Designing a nanobody against ribonuclease VapC

Our starting design is a nanobody that rests its CDR3 loop against the helices of ribonuclease VapC, from an unclassified member of the Acidobacteriota. Every structure and binding change here is computed, and none has been measured.

The target: MTFLDTGFLFALVSKKDAHHARVVEVFRTFKNLRLADHLLTTNHVIAETITLTLKVGHAEAARVGEQLYAEKLARIHWASPDEERAAFAYFKRHQDQTYSFVDCLSFVVMEKLGLNEALAVDSDFTHRFTARPGPLRR

The starting nanobody: QVQLQESGGGLVQAGGSLRLSCAASGSISSLDLVGWYRQAPGKQREFVAISDDGGSDYAGSVKGRFTISRDNAKNTVYLQMNSLEPEDTAVYYCNVKDLIIFYWGQGTQVTVSA

Predicted structure:
Amino acid sequence: MTFLDTGFLFALVSKKDAHHARVVEVFRTFKNLRLADHLLTTNHVIAETITLTLKVGHAEAARVGEQLYAEKLARIHWASPDEERAAFAYFKRHQDQTYSFVDCLSFVVMEKLGLNEALAVDSDFTHRFTARPGPLRR
Amino acid sequence: QVQLQESGGGLVQAGGSLRLSCAASGSISSLDLVGWYRQAPGKQREFVAISDDGGSDYAGSVKGRFTISRDNAKNTVYLQMNSLEPEDTAVYYCNVKDLIIFYWGQGTQVTVSA
């Protein structure tokens, strides 16, 4: 089971995103499998992805939301109030990092469920997890 | 929900031509990224051709012989295959990206005889 992050999802949608080609290539490795049996995301990632996709267009954001809520790509973990409070505590403790609240919730959920790998493009996931494709090398 | 149906495969002699079609049906907003892949018996599925708004790209083994195209009005992707060689024998799959979802067809058999 692999966690699906906002940055990966947005890069799939936005052809202008620096990671677009890289996330498309990772996604092709899954062939014609039932991806919802292998991928997990949260309702917070969904909300963030829909909101961010407004930069591409409202129709695209609505379509992406429909695809995510249908659970064709990933199963949805609906965050509990306790998980959200734990994410906020994590956010406050890590003031030396640039983690978003949504990233902190993702880390809390991943730890709780024993997930070690994420489909993600930024470095925030690489401290504790394996990220595919991960950040760009400089 | 999107369904893909490939057609146009068959048996052809070396040096011949085939045109594969892939019709997309169902709820689809656009053809963002379209592609063709192939799989010979006992081998992994391999890249053949890909196309988006920025252009097309091809595997080295098919450059100059194969052309990917699309008709957005019909939601259809094509692969024109010229100068076919026995090494082109495979099941050919079309692939269409609609935002965050990749759809795959069931495949169509292409057999090139010497």

Numbering runs sequentially along each chain, without an antibody scheme. At the centre, the binder's Ile100 sits among target Leu9, Leu12, Val64, Gln67, Leu68 and Leu73, a largely hydrophobic patch. Binder Leu99, Ile101 and Phe102 pack alongside. Binder Asp98 forms a salt bridge with target Arg63, while CDR1 and CDR2 reach target Lys15.

Begin in CDR2, where binder Asp53 makes a salt bridge with target Lys15. Does the nanobody attach better after Asp53Glu? No, it is predicted to attach about as before. Glutamate keeps the charge and the bridge, so the extra length seems to matter little.

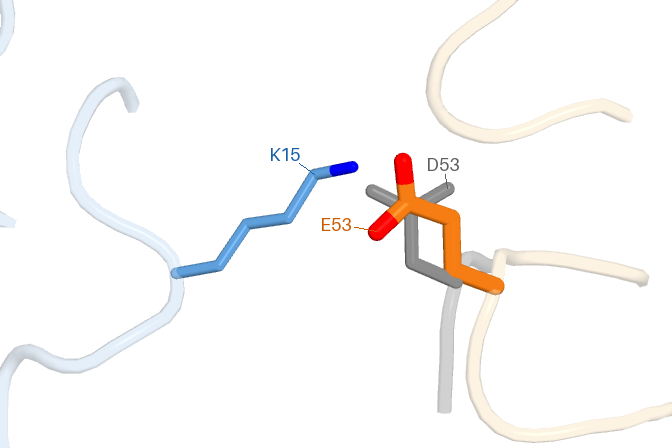
Asp53Glu beside target Lys15, with the old side chain gray, the new one orange and target residues blue. Throughout, dashed lines are the polar contacts of just the one model drawn; the text goes by what most predictions agree on, which may be fewer bonds.

Binder Ile101, in CDR3, lies against target Gln67 and Leu73. Does binding rise with Ile101Asp? No, predicted binding falls steeply. The mutant has no reliable pose, but a carboxylate is plausibly a poor partner for leucine, which cannot replace the water that a charge gives up.

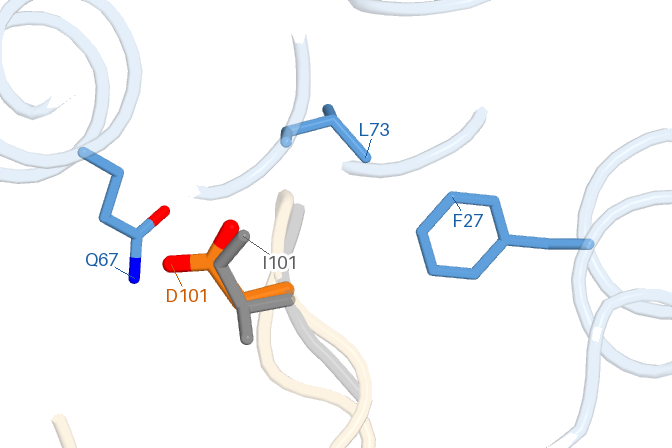
Ile101Asp laid onto the baseline pose, near target Phe27, Gln67 and Leu73.

Binder Asp98 pairs with target Arg63, and its backbone hydrogen-bonds to Gln67. Can we order Asp98Ile without worrying about losing binding? No, binding is expected to drop. The new placement is uncertain, though isoleucine cannot form the salt bridge, which may explain the loss.

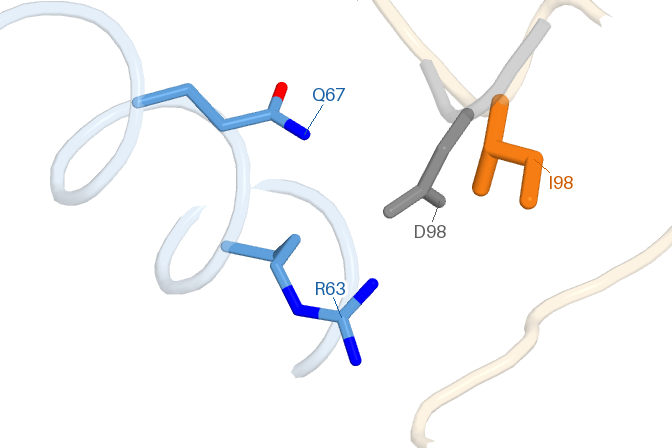
Asp98Ile with target Arg63 and Gln67.

Binder Leu33 in CDR1 touches target Val24, binder Ile50 in CDR2 touches target Arg28, and Ile100 occupies the hydrophobic patch. Is Leu33Ile + Ile50Tyr + Ile100Phe worth pursuing? No, it is predicted to bind worse, with no dependable pose. A rigid phenyl ring may fit the patch badly, but any of these mutations could be responsible.

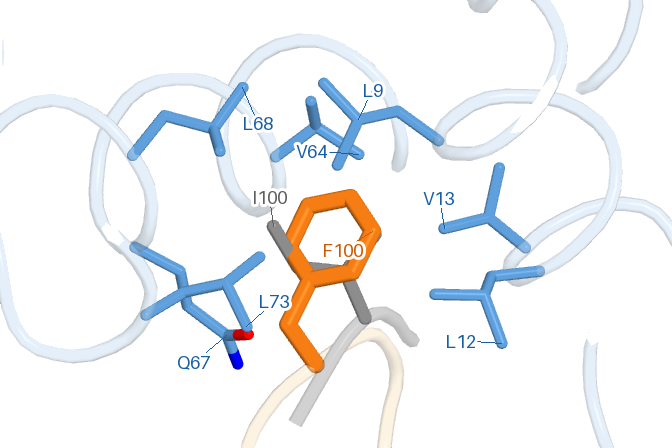
Ile100Phe among target Leu9, Leu12, Val64, Leu68 and Leu73.

Binder Asp32, in CDR1, contacts target Lys15. Binder Leu99 rests on target Glu60, Arg63 and Val64, and Ile101 on target Gln67 and Leu73. Is Asp32Glu + Leu99Gln + Ile101Ala likely to strengthen binding? No, modelled binding is far weaker, and the pose is unresolved. Removing hydrophobic surface on both sides of Ile100 may be costly, although we cannot separate that from the CDR1 change.

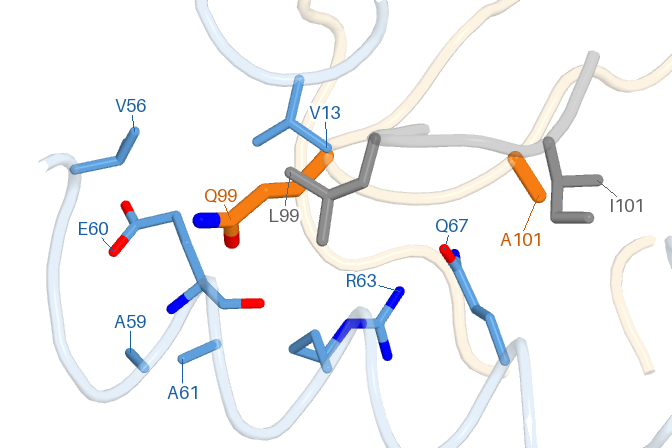
Leu99Gln and Ile101Ala laid onto the baseline pose, near target Val13, Glu60, Arg63 and Gln67.

Return to binder Asp53 and its salt bridge with target Lys15. Does Asp53Ile raise binding? It doesn't; predicted binding is flat. Isoleucine packs against the lysine instead. Since keeping and removing the charge come out alike, this bridge appears dispensable.

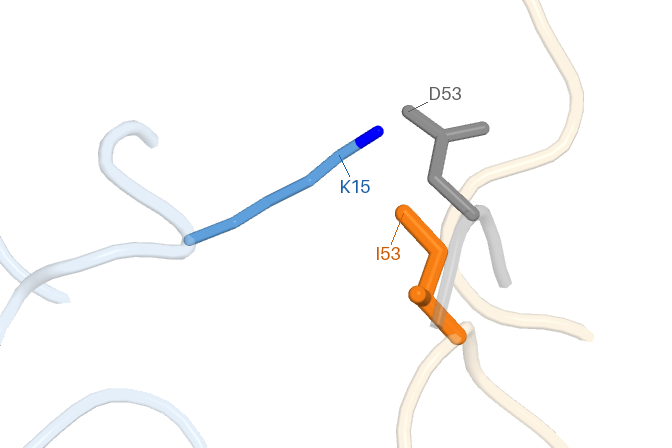
Asp53Ile beside target Lys15.

Binder Ser29, in CDR1, only grazes target Arg63. Does the nanobody attach better after Ser29Gly? Yes, it is predicted to, and this mutant becomes the baseline. Glycine also just grazes Arg63. Meanwhile binder Ser27 loses its backbone hydrogen bond to that arginine, and binder Asp32 and Leu33 stop packing against target Lys15 and Val24, respectively. The contacts do not explain the gain; perhaps glycine allows a more comfortable loop shape.

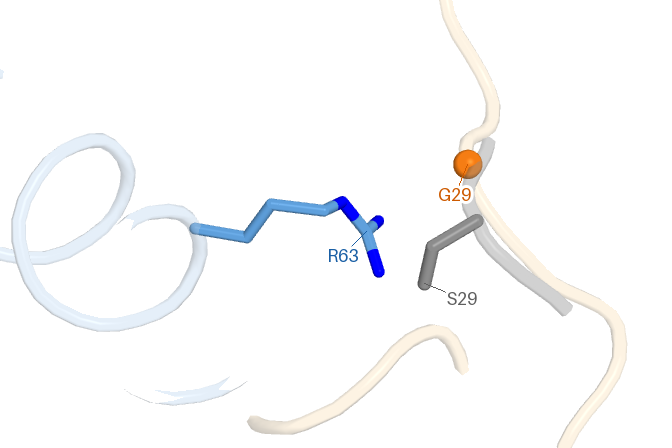
Ser29Gly near target Arg63.

Binder Lys97, in CDR3, leans on target Leu12 and hydrogen-bonds to its backbone. Does binding rise with Lys97Arg? No, computed binding falls, and no clear pose emerges. The charge is unchanged, so arginine's broader, flatter tip may be the difficulty.

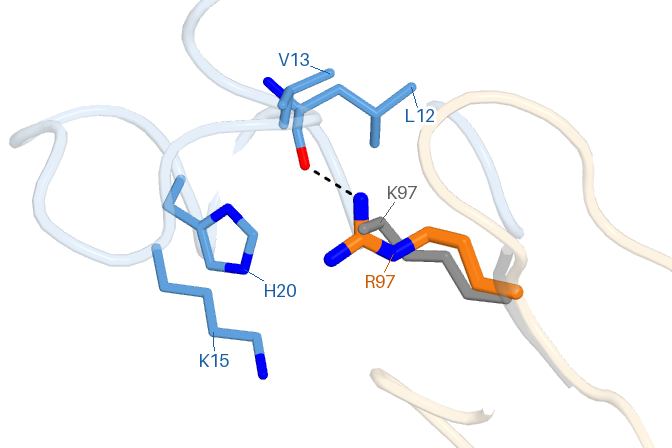
Lys97Arg with target Leu12, Val13, Lys15 and His20.

In this baseline, binder Ile101 touches target Gln67, Lys72 and Leu73. Can we order Ile101Leu without fear of losing binding? Yes, binding is expected to improve, and we carry it forward. Leucine meets the same partners. Moving the branch away from the backbone may let the same volume settle more snugly.

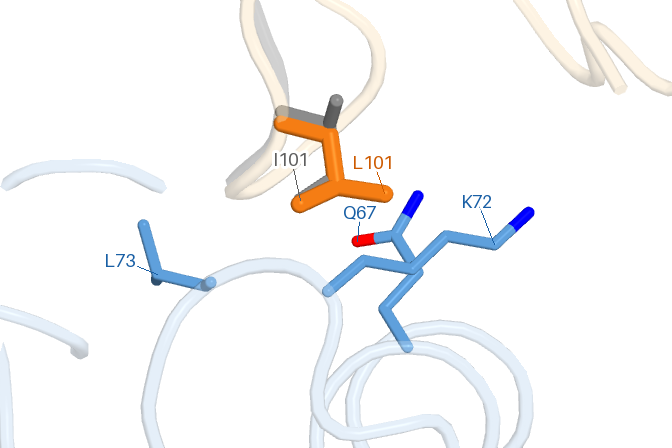
Ile101Leu against target Gln67, Lys72 and Leu73.

In CDR2, binder Asp52 brushes target Lys15 and binder Ser56 has no lasting contact, while Leu99 in CDR3 rests on target Arg63 and Val64. Is Asp52Thr + Ser56Thr + Leu99Gln worth pursuing? No, it is predicted to bind worse. Neither threonine holds a steady contact, and glutamine keeps leucine's partners. Binder Ser27 regains its bond to target Arg63, and binder Asp98 adds packing there. A polar amide against Val64 might outweigh those gains, but this mutant does not isolate it.

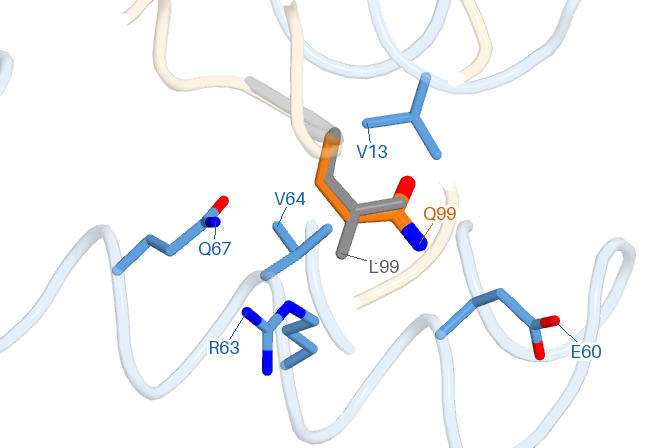
Leu99Gln with target Val13, Glu60, Arg63, Val64 and Gln67.

Binder Gly29 skims target Arg63, with which binder Asp98 forms its salt bridge, and binder Phe102 lies on target Leu12 and Phe27. Is Gly29Pro + Asp98Phe + Phe102Tyr likely to strengthen binding? No, it is predicted to weaken it greatly. Without a trustworthy pose, we have only candidate reasons: proline stiffens CDR1, phenylalanine removes a charge pair, and tyrosine brings a hydroxyl toward nonpolar neighbours.

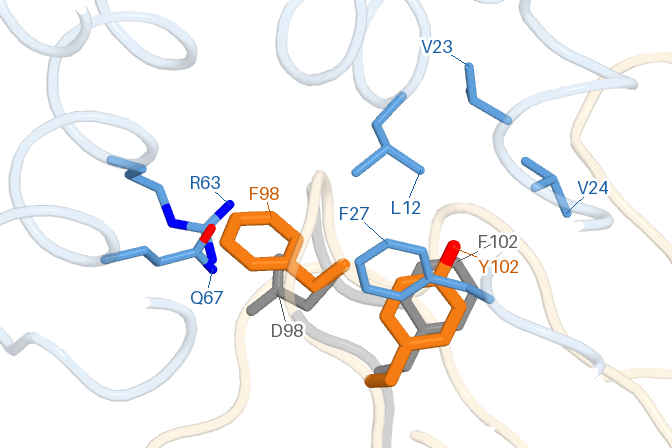
Phe102Tyr and Asp98Phe laid onto the baseline pose, near target Leu12, Phe27, Arg63 and Gln67.

Take binder Gly29 and Asp98 again, both by target Arg63, along with Ile100 among the target's leucines. Does Gly29Ser + Asp98Asn + Ile100Asn raise binding? It doesn't; it lowers predicted binding sharply and leaves the pose in doubt. Serine reverses an earlier gain, Asn98 lacks the charge, and Asn100 offers a polar group to an oily patch. All could contribute.

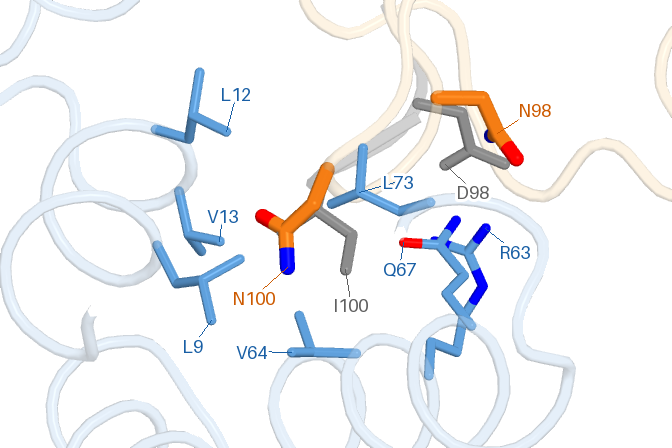
Ile100Asn and Asp98Asn laid onto the baseline pose, near target Leu9, Leu12, Arg63, Val64 and Gln67.

Binder Leu101 still lies against target Gln67, Lys72 and Leu73. Does the nanobody attach better after Leu101Tyr? No, it is predicted to attach less well. Tyrosine keeps those partners, binder Asp32 gains a salt bridge to target Lys15, and binder Leu99 reaches target Glu60. These contacts do not account for the drop, though the large ring may fit awkwardly.

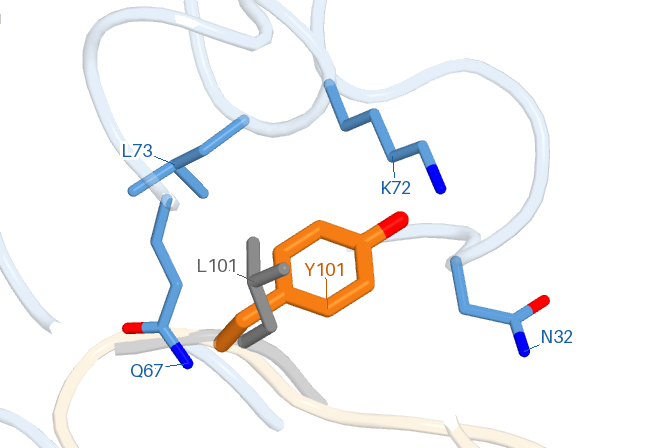
Leu101Tyr with target Asn32, Gln67, Lys72 and Leu73.

Binder Asp52 hardly reaches target Lys15, binder Lys97 bonds to the backbone of target Leu12, and binder Asp98 holds target Arg63 and Gln67. Does binding rise with Asp52Thr + Lys97Leu + Asp98Glu? Yes, computed binding rises, giving a new baseline.

The pose shifts. Thr52 now packs against target Val24 and Arg28 and hydrogen-bonds to Glu25 and Arg28. Leu97 meets target Phe27, while Glu98 keeps the salt bridge but loses the backbone bond. Binder Asp32 gains a salt bridge to target Lys15 and a hydrogen bond to His20, and binder Leu33 reaches target Phe27. In exchange, binder Tyr37 leaves target Arg28 and binder Ile100 leaves target Val64. Threonine's methyl and hydroxyl suit its mixed surroundings, but it found no steady partner earlier, so its role probably depends on the new pose.

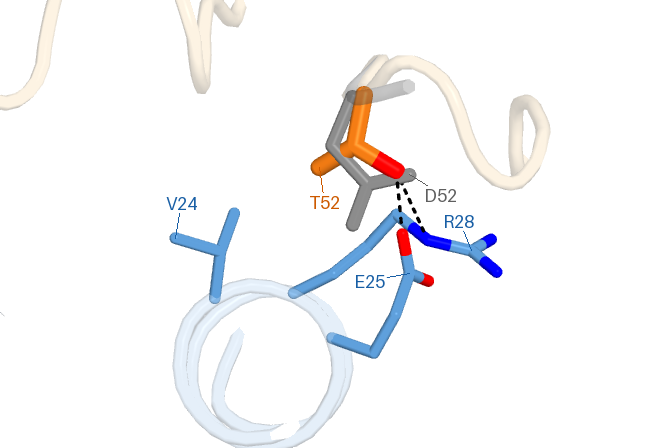
Asp52Thr with target Val24, Glu25 and Arg28, the old binder laid onto the new pose.

Binder Ser56 now just reaches target Arg28. Binder Leu99 touches target Arg63 and Val64, and Leu101 touches target Gln67, Lys72 and Leu73. Can we order Ser56Thr + Leu99Gln + Leu101Thr without losing binding? Yes, binding is expected to improve, and all three join the baseline.

Thr56 remains peripheral, Gln99 moves to target Val13, and Thr101 keeps only target Gln67. Binder Ile50 gains target Lys31, and binder Ile100 trades target Leu9 for Val64. Binder Leu33 leaves target Arg28, and Glu98 loses its salt bridge. Notice that Ser56Thr and Leu99Gln also appeared in a losing mutant. The shifted pose or the smaller residue at 101 may accommodate them, but no single mutation can take the credit.

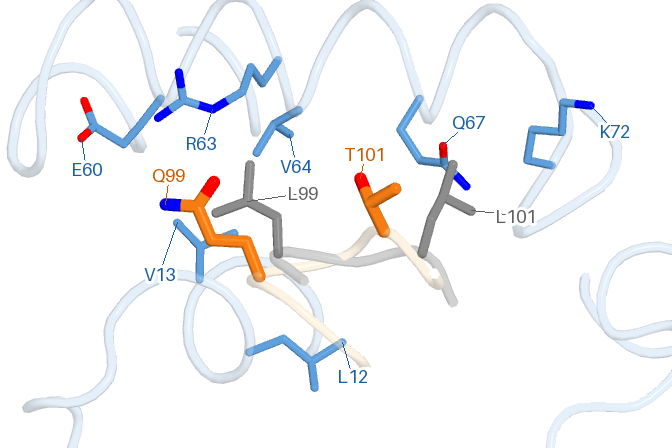
Leu99Gln and Leu101Thr with target Val13, Arg63, Val64, Gln67 and Lys72.

Binder Leu33 rests on target Val24 and Phe27, Ile100 on target Leu12, Val64, Gln67 and Leu68, and Thr101 on target Gln67. Is Leu33Ile + Ile100Tyr + Thr101Ser worth pursuing? No, it is predicted to bind far worse and cannot be placed reliably. A bulky ring with a polar tip in the hydrophobic patch is a reasonable suspect, though the other mutations may share the blame.

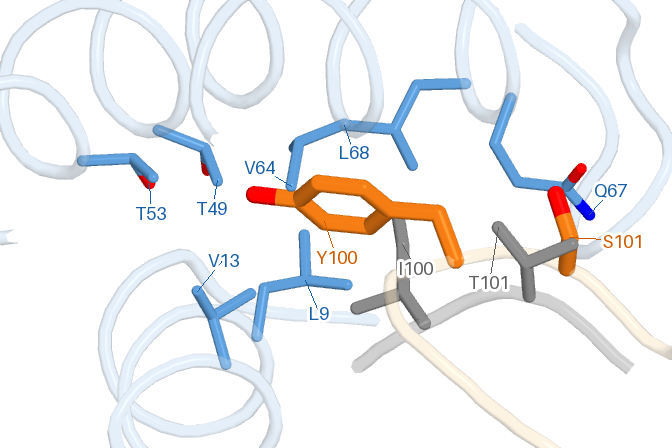
Ile100Tyr and Thr101Ser laid onto the baseline pose, near target Leu9, Val13, Val64, Gln67 and Leu68.

The best design therefore carries Ser29Gly + Asp52Thr + Ser56Thr + Lys97Leu + Asp98Glu + Leu99Gln + Ile101Thr. It is predicted to bind far better than the start, with a confidently modelled interface.

Its sequence: QVQLQESGGGLVQAGGSLRLSCAASGSIGSLDLVGWYRQAPGKQREFVAISTDGGTDYAGSVKGRFTISRDNAKNTVYLQMNSLEPEDTAVYYCNVLEQITFYWGQGTQVTVSA

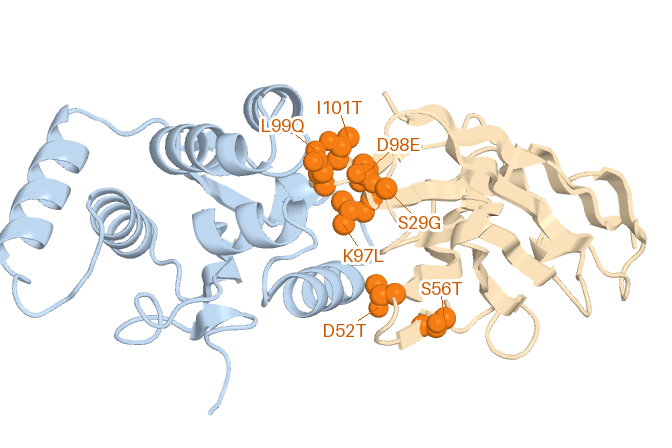
The whole final complex, with the target pale blue, the binder pale orange and side chains that differ from the start as orange spheres.

So what does this target want? The predictions favor a hydrophobic centre, with binder Ile100 against target Leu12, Val64 and Leu68, and binder Phe102 and Leu33 against target Phe27. Around it they favor polar partners: binder Asp32 for target Lys15 and His20, binder Thr52 for target Glu25 and Arg28, and binder Asp57 for target Arg28 and Lys31. Glycine is preferred at binder position 29, while 53 is tolerant.

Other preferences seem to depend on context. Before the pose shifts, the predictions favor leucine at binder position 101 and disfavor aspartate or tyrosine there, as well as arginine at 97. Leu97, Gln99 and Thr101 are supported only in combination, so keep them with their companion mutations. The predictions also favor an acid at 98, even though its salt bridge is absent from the final pose. Above all, they argue for leaving Ile100 alone: every mutant with an aromatic or polar replacement fares worse, although each carries other mutations too.